Designing a minibinder against RsfS

The target was the ribosomal silencing factor RsfS from the SAR202 cluster.

Target sequence: MLTPVEKGHKLVDIASDLQAEDIVLLDIRDLSAFADYFVILTTTTSRQARALREDMVKKFKDVGVPLSHGEGASDSGWQLLDFGDVVVHLFGEADREFYSLEELWSRAHEVVRVQ

Starting binder: SKRKAVREAMFLLKAIGEPARELAEKGKEEEAEEIIKEAHEIVKEVIETADDEEKSKKALEKLKKLHEKVKKLAQ

This is the structural model for those sequences.
């Protein structure tokens, strides 16, 4: 059974394998009540965003961690994938700057960043 | 309970952002930026007051009001 941080690293690996950009794993356990970790990343096309969402959902379902809630279409600027312990935020490049989600969580510990 | 408030604030930020992005696309970029800055400050308030149900609920109501305002502006 995967621990919360192992789930975070697995999501980073999936994202890196599909060539998502500026992937960060944030430890928010001390800052937020609704998840242990955020994974934040940039996708450059709606096709990449769809492929990444589908691959994450499938691979996590295969290991007994079903998606709890998903928000946003793949051609939107911000998709949210809630796996319980870990929440993934998939942003378009302009949308990542526009929403500035990382600023809200600037006190979070950055576990890993993959450029 | 506090987990619920922060989670709701995050979804409201996302929900506010869609009409705010529409305003920016119509040439109202400064207004869209002000909306997102206001939403950010309210979300920070929800996070900081998450342990106080009355305060965090009050902050969430501010965020819901902002959402309604932005939807009207984007029509």
């Amino acid at each position: 059974m995967l621990t919360p941080v192992e789930k975070g690293h697995k999501l980073v690996d999936i994202a890196s394998d599909l060539q998502a950009e500026d992937i960060v794993l944030l430890d928010i356990r001390d800052l937020s009540a609704f998840a242990d970790y955020f994974v934040i990343l940039t996708t450059t096309t709606s096709r990449q965003a769809r492929a990444l969402r589908e691959d994450m959902v499938k691979k996590f379902k295969d290991v007994g961690v079903p998606l709890s809630h998903g928000e946003g279409a793949s051609d939107s600027g911000w998709q949210l994938l809630d796996f319980g312990d870990v929440v993934v935020h998939l942003f378009g490049e302009a949308d990542r700057e526009f929403y500035s989600l990382e600023e809200l969580w600037s006190r979070a510990h950055e576990v890993v960043r993959v450029q | 309970s506090k987990r619920k408030a922060v989670r709701e604030a995050m979804f409201l930020l996302k929900a506010i952002g869609e009409p705010a992005r529409e305003l920016a696309e119509k040439g109202k970029e400064e207004e869209a930026e002000e909306i997102i800055k206001e939403a950010h400050e309210i979300v920070k308030e929800v996070i900081e007051t998450a342990d106080d149900e009355e305060k965090s609920k009050k902050a969430l109501e501010k965020l819901k009001k902002l959402h309604e305002k932005v939807k009207k502006l984007a029509q």

Every structure and every verdict on binding here came from computation, not experiment.

1. The first trial paired p.Phe11His with p.Ala20Gln in the binder's first helix, and was predicted to be deleterious. Phe11 had rested against target His69, Glu71 and Leu80, whereas histidine kept only a hydrogen bond to Glu71. Gln20 made fuller contact with target Phe98, but binder Arg21 lost its own contact there. A polar bond may have been poor compensation for the phenyl ring's packing.

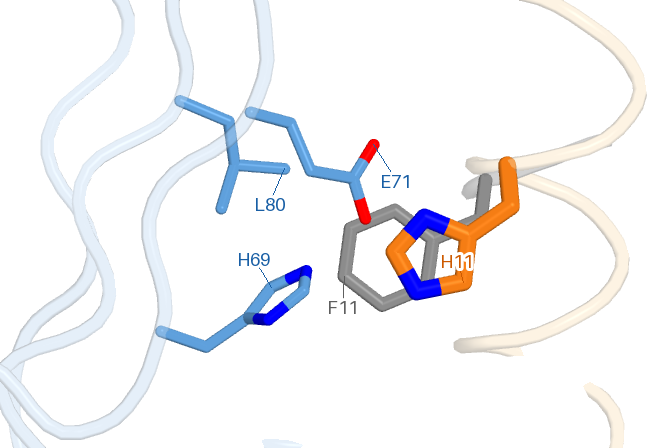
Binder p.Phe11His beside target His69, Glu71 and Leu80, with the old side chain gray, the new one orange and target residues blue. These views use one predicted model apiece and draw its polar contacts as dashes; the discussion ignores those that don't recur across predictions.

2. With p.Met10Tyr and p.Lys14Arg, also in the first helix, the design was predicted to bind more weakly than the incumbent, the best design so far. Tyr10 retained methionine's contacts with target Phe34, Trp78 and Leu101, and reached Phe38 and Trp105, hydrogen-bonding to the latter. Arg14 added a salt bridge to target Glu71. These gains did not explain the result, although weakened packing at binder Arg3 and Val6 suggested that the larger side chains had displaced the helix.

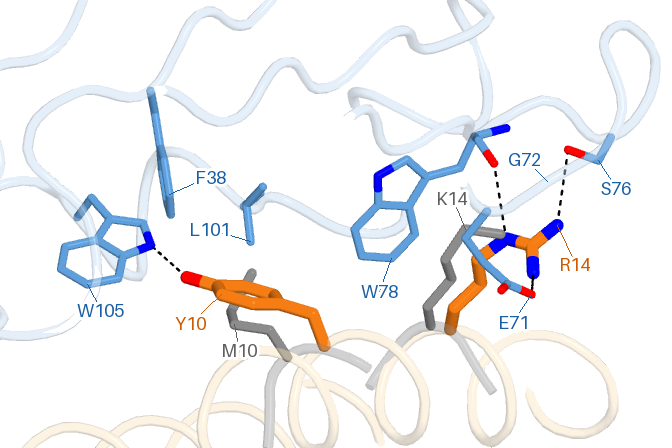
Binder p.Met10Tyr and p.Lys14Arg with target Phe38, Glu71, Trp78, Leu101 and Trp105 among the residues drawn.

3. The substitutions p.Arg3Leu and p.Met10Lys were predicted to be strongly deleterious. Near the start of the first helix, Arg3 had lain against target Ala33 and Phe34 and hydrogen-bonded to the Ala33 backbone. The variant could not be placed reliably on the target, so its contacts were unknown. Putting a charge into methionine's hydrophobic surroundings was a plausible cause.

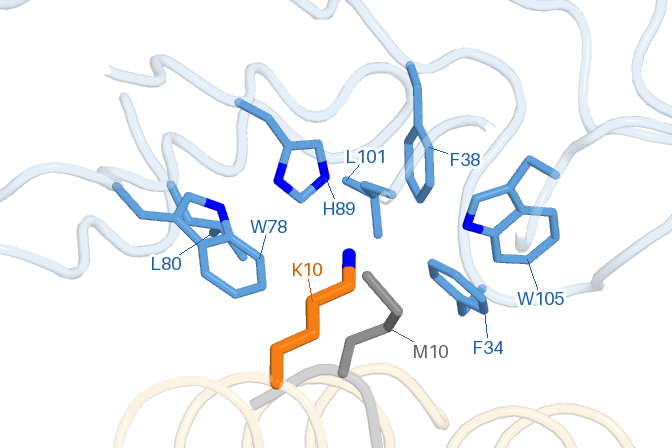
Binder p.Met10Lys amid target residues including Phe34, Trp78, Leu101 and Trp105.

4. Combining p.Arg3Trp with p.Met10Thr gave weaker predicted binding. Trp3 preserved arginine's contacts and added target Ser32, but Thr10 touched only Phe34, giving up Trp78 and Leu101. Binder Arg21 and Lys44 also lost packing, though Arg21 found the backbone of target Ser76. The short, branched threonine probably left the hydrophobic patch underfilled.

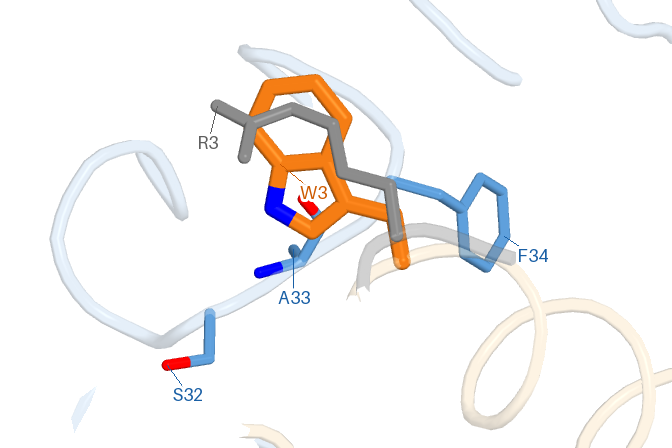
Binder p.Arg3Trp next to target Ser32, Ala33 and Phe34.

5. Next came p.Arg7Lys and p.Arg21Asn in the first helix, a pair predicted to be deleterious. Lys7 reproduced arginine's contact with target Phe34 and its salt bridge to Asp82. Asn21 stayed against target Phe98 but, being short and uncharged, could not maintain the salt bridge to Asp95. That loss seemed the likelier explanation.

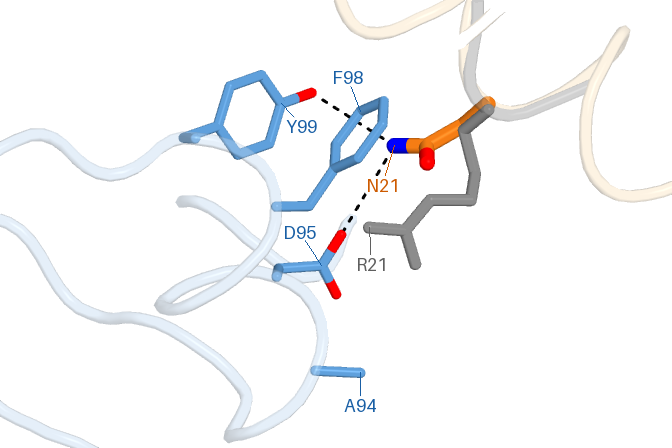
Binder p.Arg21Asn with target Ala94, Asp95, Phe98 and Tyr99.

6. The variant carrying p.Met10Ala and p.Gly17Ala was predicted to bind far more weakly. Like threonine, Ala10 reached only target Phe34. Farther along the helix, Gly17 had just grazed target Phe98 and Tyr99, while the added methyl group met Trp78 and Tyr99. Binder Lys14 gained contacts and Val6 lost target Trp105. A cavity at position 10, crowding at position 17, or both could have been responsible.

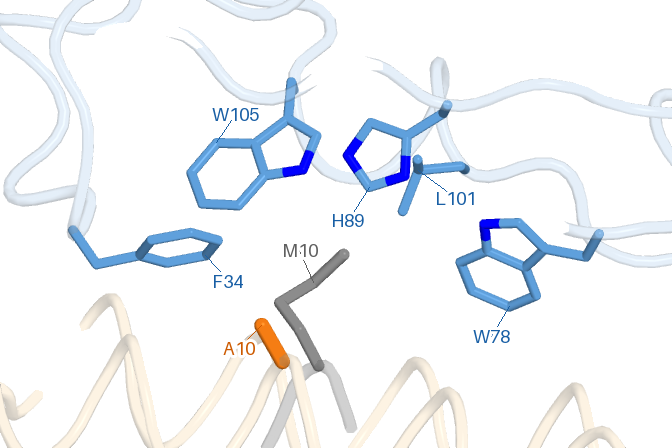
Binder p.Met10Ala facing target Phe34, Trp78, His89, Leu101 and Trp105.

7. For p.Arg3Ser with p.Lys14Phe, the predicted effect was deleterious. Ser3 held target Ala33, with a hydrogen bond between the two backbones, but no longer reached Phe34. Phe14 lay against target Glu71, Gly72 and Trp78 and lacked lysine's hydrogen bond to the Trp78 backbone. Reduced coverage of Phe34 or awkward bulk at position 14 may have contributed.

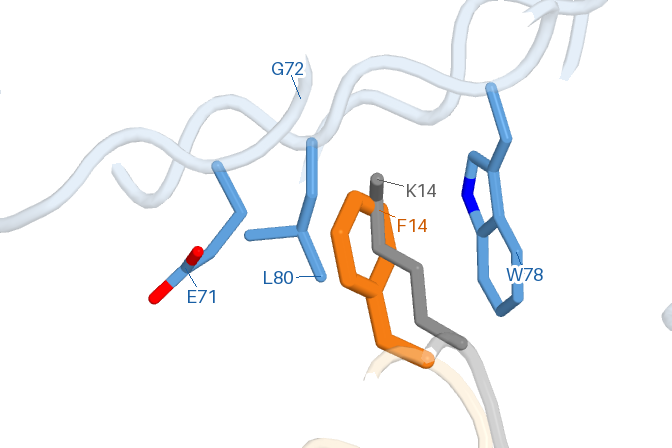
Binder p.Lys14Phe alongside target Glu71, Gly72, Trp78 and Leu80.

8. Introducing p.Leu13Val and p.Arg21Ala into the first helix weakened predicted binding. Leu13 had sat against target Trp78, but the shorter valine only brushed Trp78 and Tyr99. Ala21 still met target Phe98 without the Asp95 salt bridge, and binder Arg3 lost its hydrogen bond to target Ala33. Both substitutions removed interactions, so their shares of the cost were unclear.

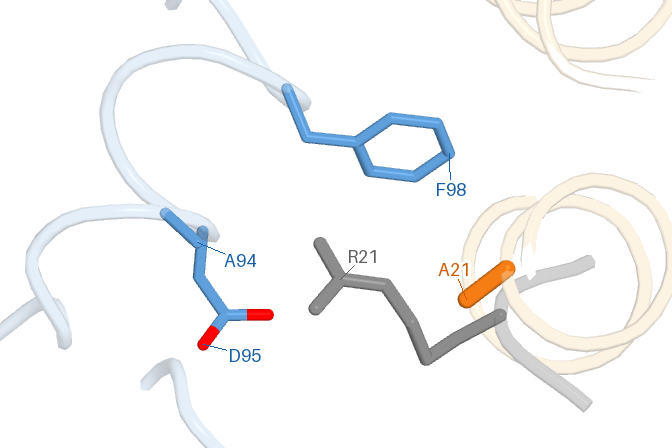
Binder p.Arg21Ala opposite target Ala94, Asp95 and Phe98.

9. The related pair p.Leu13Ile and p.Arg21Ala was also predicted to bind more weakly than the incumbent. Isoleucine preserved the contact with target Trp78, while Ala21 again lacked the salt bridge and now scarcely reached Phe98. Binder Arg3 lost its packing against target Ala33. Suspicion fell on the missing arginine, although isoleucine, which suits helices less well than leucine, was not cleared.

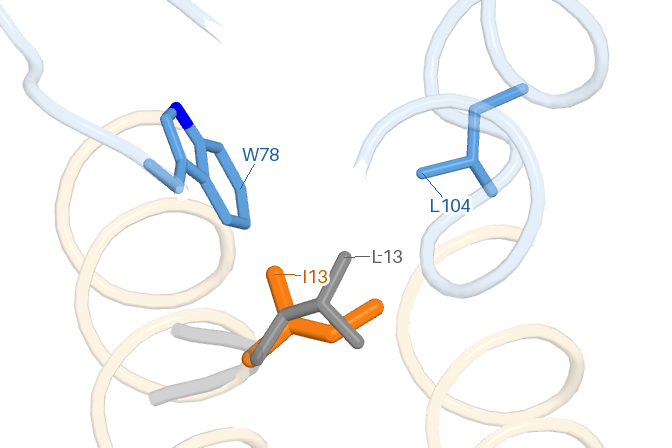
Binder p.Leu13Ile with target Trp78 and Leu104.

10. The substitutions p.Ala20Thr and p.Val43Ser, one in each of the first two helices, were predicted to be neutral. Thr20 settled against target Phe98, which alanine had only skimmed, and Ser43 kept valine's contact with Leu104. Binder Ile47 also reached Leu104, and Arg21 hydrogen-bonded to the target Ser76 backbone. Either both positions were tolerant or their effects cancelled. The starting design remained the incumbent.

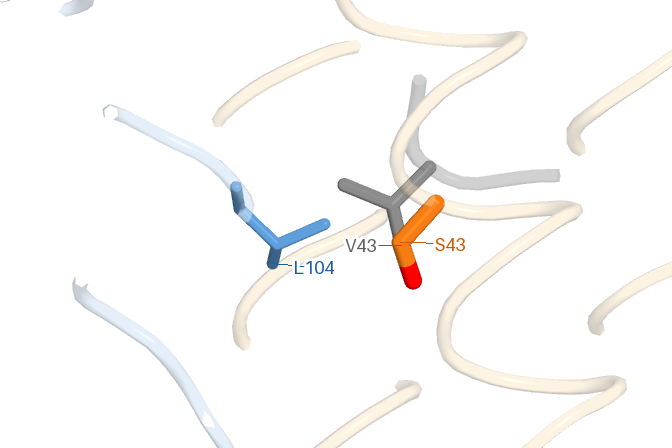
Binder p.Val43Ser beside target Leu104.

11. Together, p.Lys14Pro and p.His40Tyr were predicted to be beneficial, and both entered the incumbent. In the second helix, His40 had touched target Ser100 and Leu104. The larger tyrosine lay against Tyr99, Leu101 and Leu104 and hydrogen-bonded to the Tyr99 backbone. Pro14 gave up lysine's hydrogen bond but added target Leu80 to Glu71 and Trp78.

The first helix also seemed to reseat, as proline can bend a helix. Binder Arg7 bonded to the target Phe34 backbone, Phe11 reached Asp82, and Met10 exchanged Trp78 and Leu101 for Phe38, while Val6 left Trp105. Both new rings plausibly suited the hydrophobic surface, but neither could take sole credit.

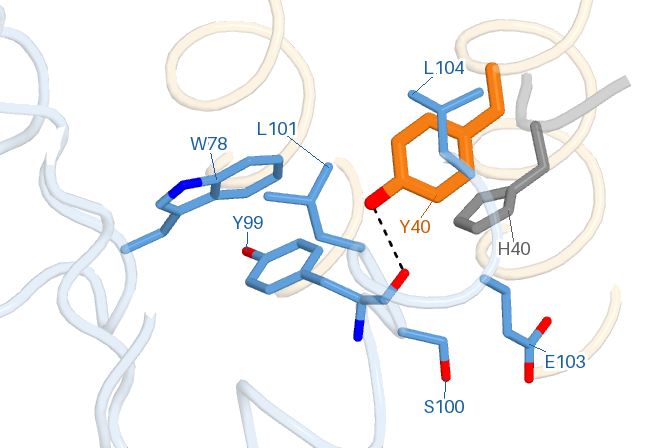
Binder p.His40Tyr with target residues including Tyr99, Ser100, Leu101 and Leu104.

12. On this background, p.Ala20Phe and p.Tyr40Phe were predicted to be deleterious. Phe40 kept tyrosine's packing and added target Trp78, but had no hydroxyl for the Tyr99 backbone. Phe20 met target Phe98 as binder Ala24 and Ala32 lost it. Binder Arg7 lost its backbone bond, while Arg3, Val6 and Met10 gained contacts. The hydroxyl may have mattered, or the ring at position 20 may have pushed its neighbours away.

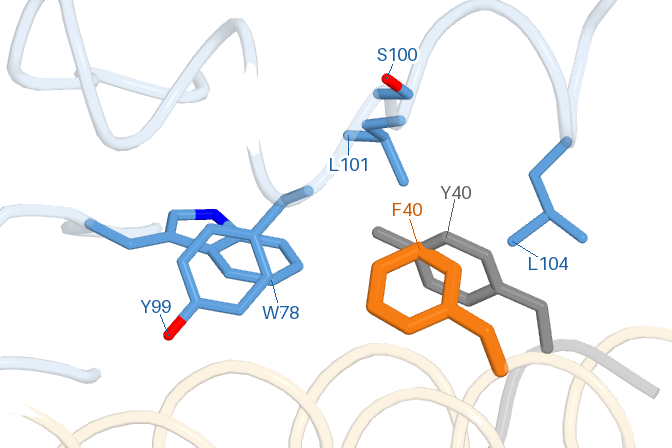
Binder p.Tyr40Phe among target Trp78, Tyr99, Ser100, Leu101 and Leu104.

13. The design with p.Leu13Ile and p.Ala15Pro was predicted to bind more weakly than the incumbent. Ile13 retained target Trp78, and Pro15 touched Glu71 more fully than alanine had. Binder Arg7 gained a bond to the target Gly84 backbone, but Met10 lost Phe38 and Ala24 lost Phe98. A branched residue followed by consecutive prolines may have distorted the first helix.

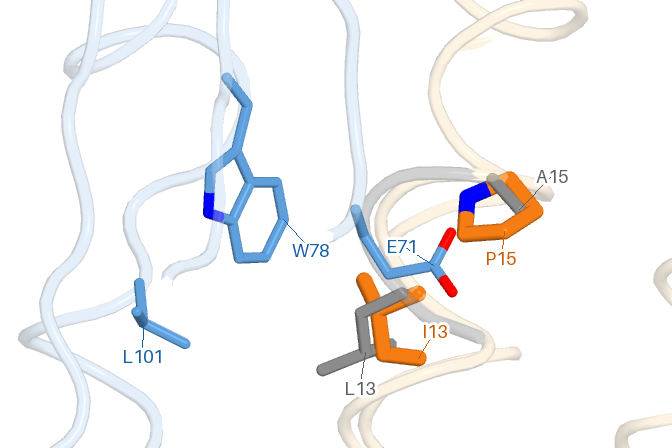
Binder p.Leu13Ile and p.Ala15Pro with target Glu71, Trp78 and Leu101.

14. Pairing p.Arg3Ile with p.Tyr40Glu produced a large drop in predicted affinity. Ile3 still touched target Ala33 and Phe34, without arginine's hydrogen bond. Glu40 lost tyrosine's hydrogen bond and made only glancing contact with target Tyr99, Ser100 and Leu104, and binder Ala24 and Ala32 left Phe98. A carboxylate was probably a poor replacement for a ring on this hydrophobic patch.

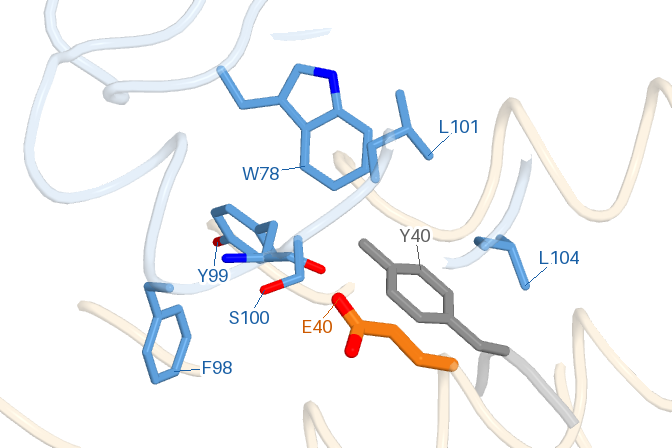
Binder p.Tyr40Glu near target residues including Tyr99, Ser100, Leu101 and Leu104.

15. The substitutions p.Glu18Asp and p.Glu33Lys left predicted binding essentially unchanged and were not retained. In the first helix, the shorter Asp18 loosened glutamate's contact with target Ser76. In the second, Lys33 lay against target Phe98, which glutamate had hardly reached. Binder Arg7 also bonded to the target Gly84 backbone. These contacts may have been minor or have offset one another.

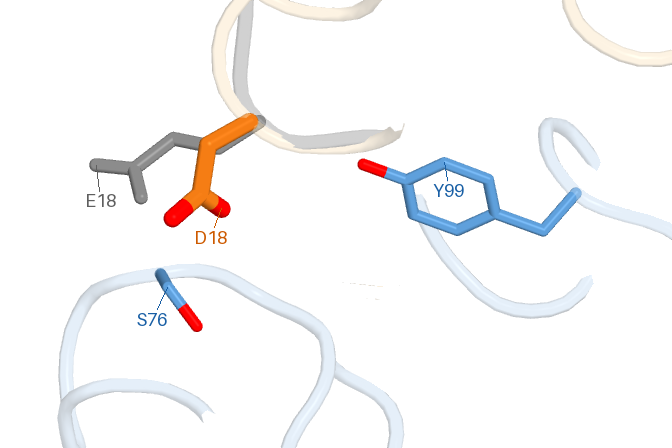
Binder p.Glu18Asp beside target Ser76 and Tyr99.

16. With p.Arg21Trp and p.Ala24Ile in the first helix, the predicted effect was neutral, and the incumbent stood. Trp21 gave up the salt bridge but spread across target Ala94, Asp95 and Phe98. Ile24 maintained alanine's contact with Phe98, and binder Glu33 joined it. The salt bridge thus appeared replaceable, perhaps because large side chains supplied packing that asparagine and alanine had not.

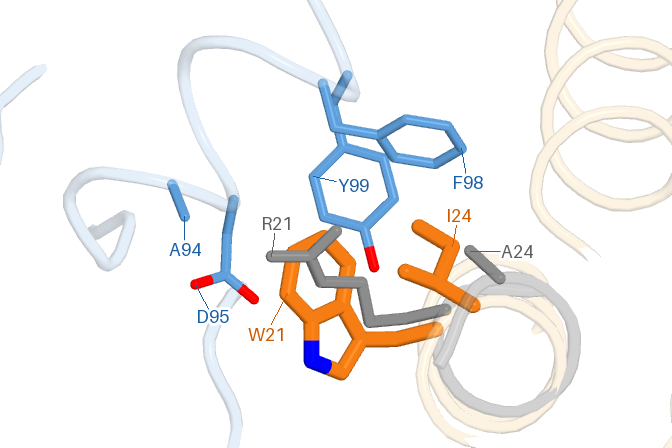
Binder p.Arg21Trp and p.Ala24Ile with target Ala94, Asp95, Phe98 and Tyr99.

17. The variant with p.Phe11Tyr and p.Ala32Gly was predicted to bind more tightly, and became the incumbent. Tyr11 preserved the ring's contacts with target His69, Leu80 and Asp82, regained Glu71, and hydrogen-bonded to Asp82. In the second helix, Gly32 largely withdrew from target Phe98 while binder Glu33 moved against it. Unlike histidine, tyrosine added a polar bond without sacrificing packing, a likely benefit, although glycine's part was not separated.

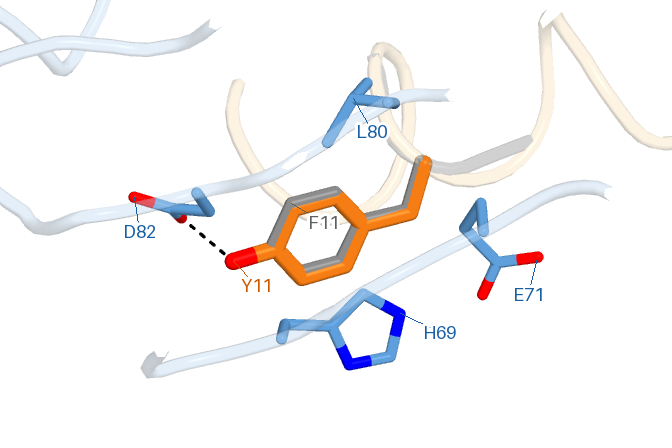
Binder p.Phe11Tyr with target His69, Glu71, Leu80 and Asp82.

That design was the best overall. It carried p.Phe11Tyr, p.Lys14Pro, p.Ala32Gly and p.His40Tyr, had a confidently modelled interface, and was predicted to bind far more tightly than the starting binder.

Final binder: SKRKAVREAMYLLPAIGEPARELAEKGKEEEGEEIIKEAYEIVKEVIETADDEEKSKKALEKLKKLHEKVKKLAQ

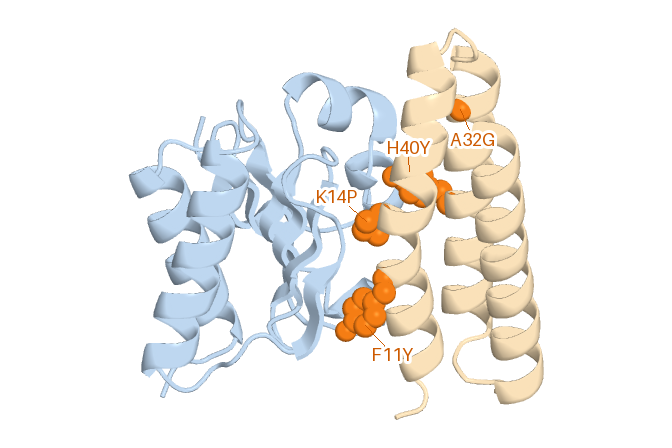
The final complex, with the target pale blue, the binder pale orange and the side chains that differ from the start as orange spheres.

Because substitutions came in pairs, the preferences at single positions remained inferences. Overall, the predictions favored hydrophobic coverage of the target, secured by well-placed polar bonds. On the binder's first helix, they favored Arg3 and Val6 around target Phe34, Arg7 paired with Asp82, and flexible, nonpolar Met10 against Phe34, Phe38 and Trp105. Binder Tyr11 covered target His69 and Leu80 while bonding to Asp82, Leu13 and compact Pro14 met Trp78, and Gly17 bonded through its backbone to Tyr99. Binder position 21 suited a long side chain near target Asp95 and Phe98, either arginine or, alongside Ile24, tryptophan.

On the second helix, the predictions favored an aromatic ring with a hydroxyl at position 40, covering target Leu101 and Leu104 and bonding to the Tyr99 backbone. Binder Ile36, Lys44 and Ile47 completed the contact with target Phe98, Leu104 and Trp105.

They disfavored designs with a small, charged or aromatic replacement for binder Met10, a replacement for Arg3, valine or isoleucine at 13, a second proline at 15, or a short residue at 21. Glutamate at 40 accompanied one of the largest predicted losses. Extra contacts alone did not ensure tighter predicted binding, particularly when neighbouring residues lost theirs.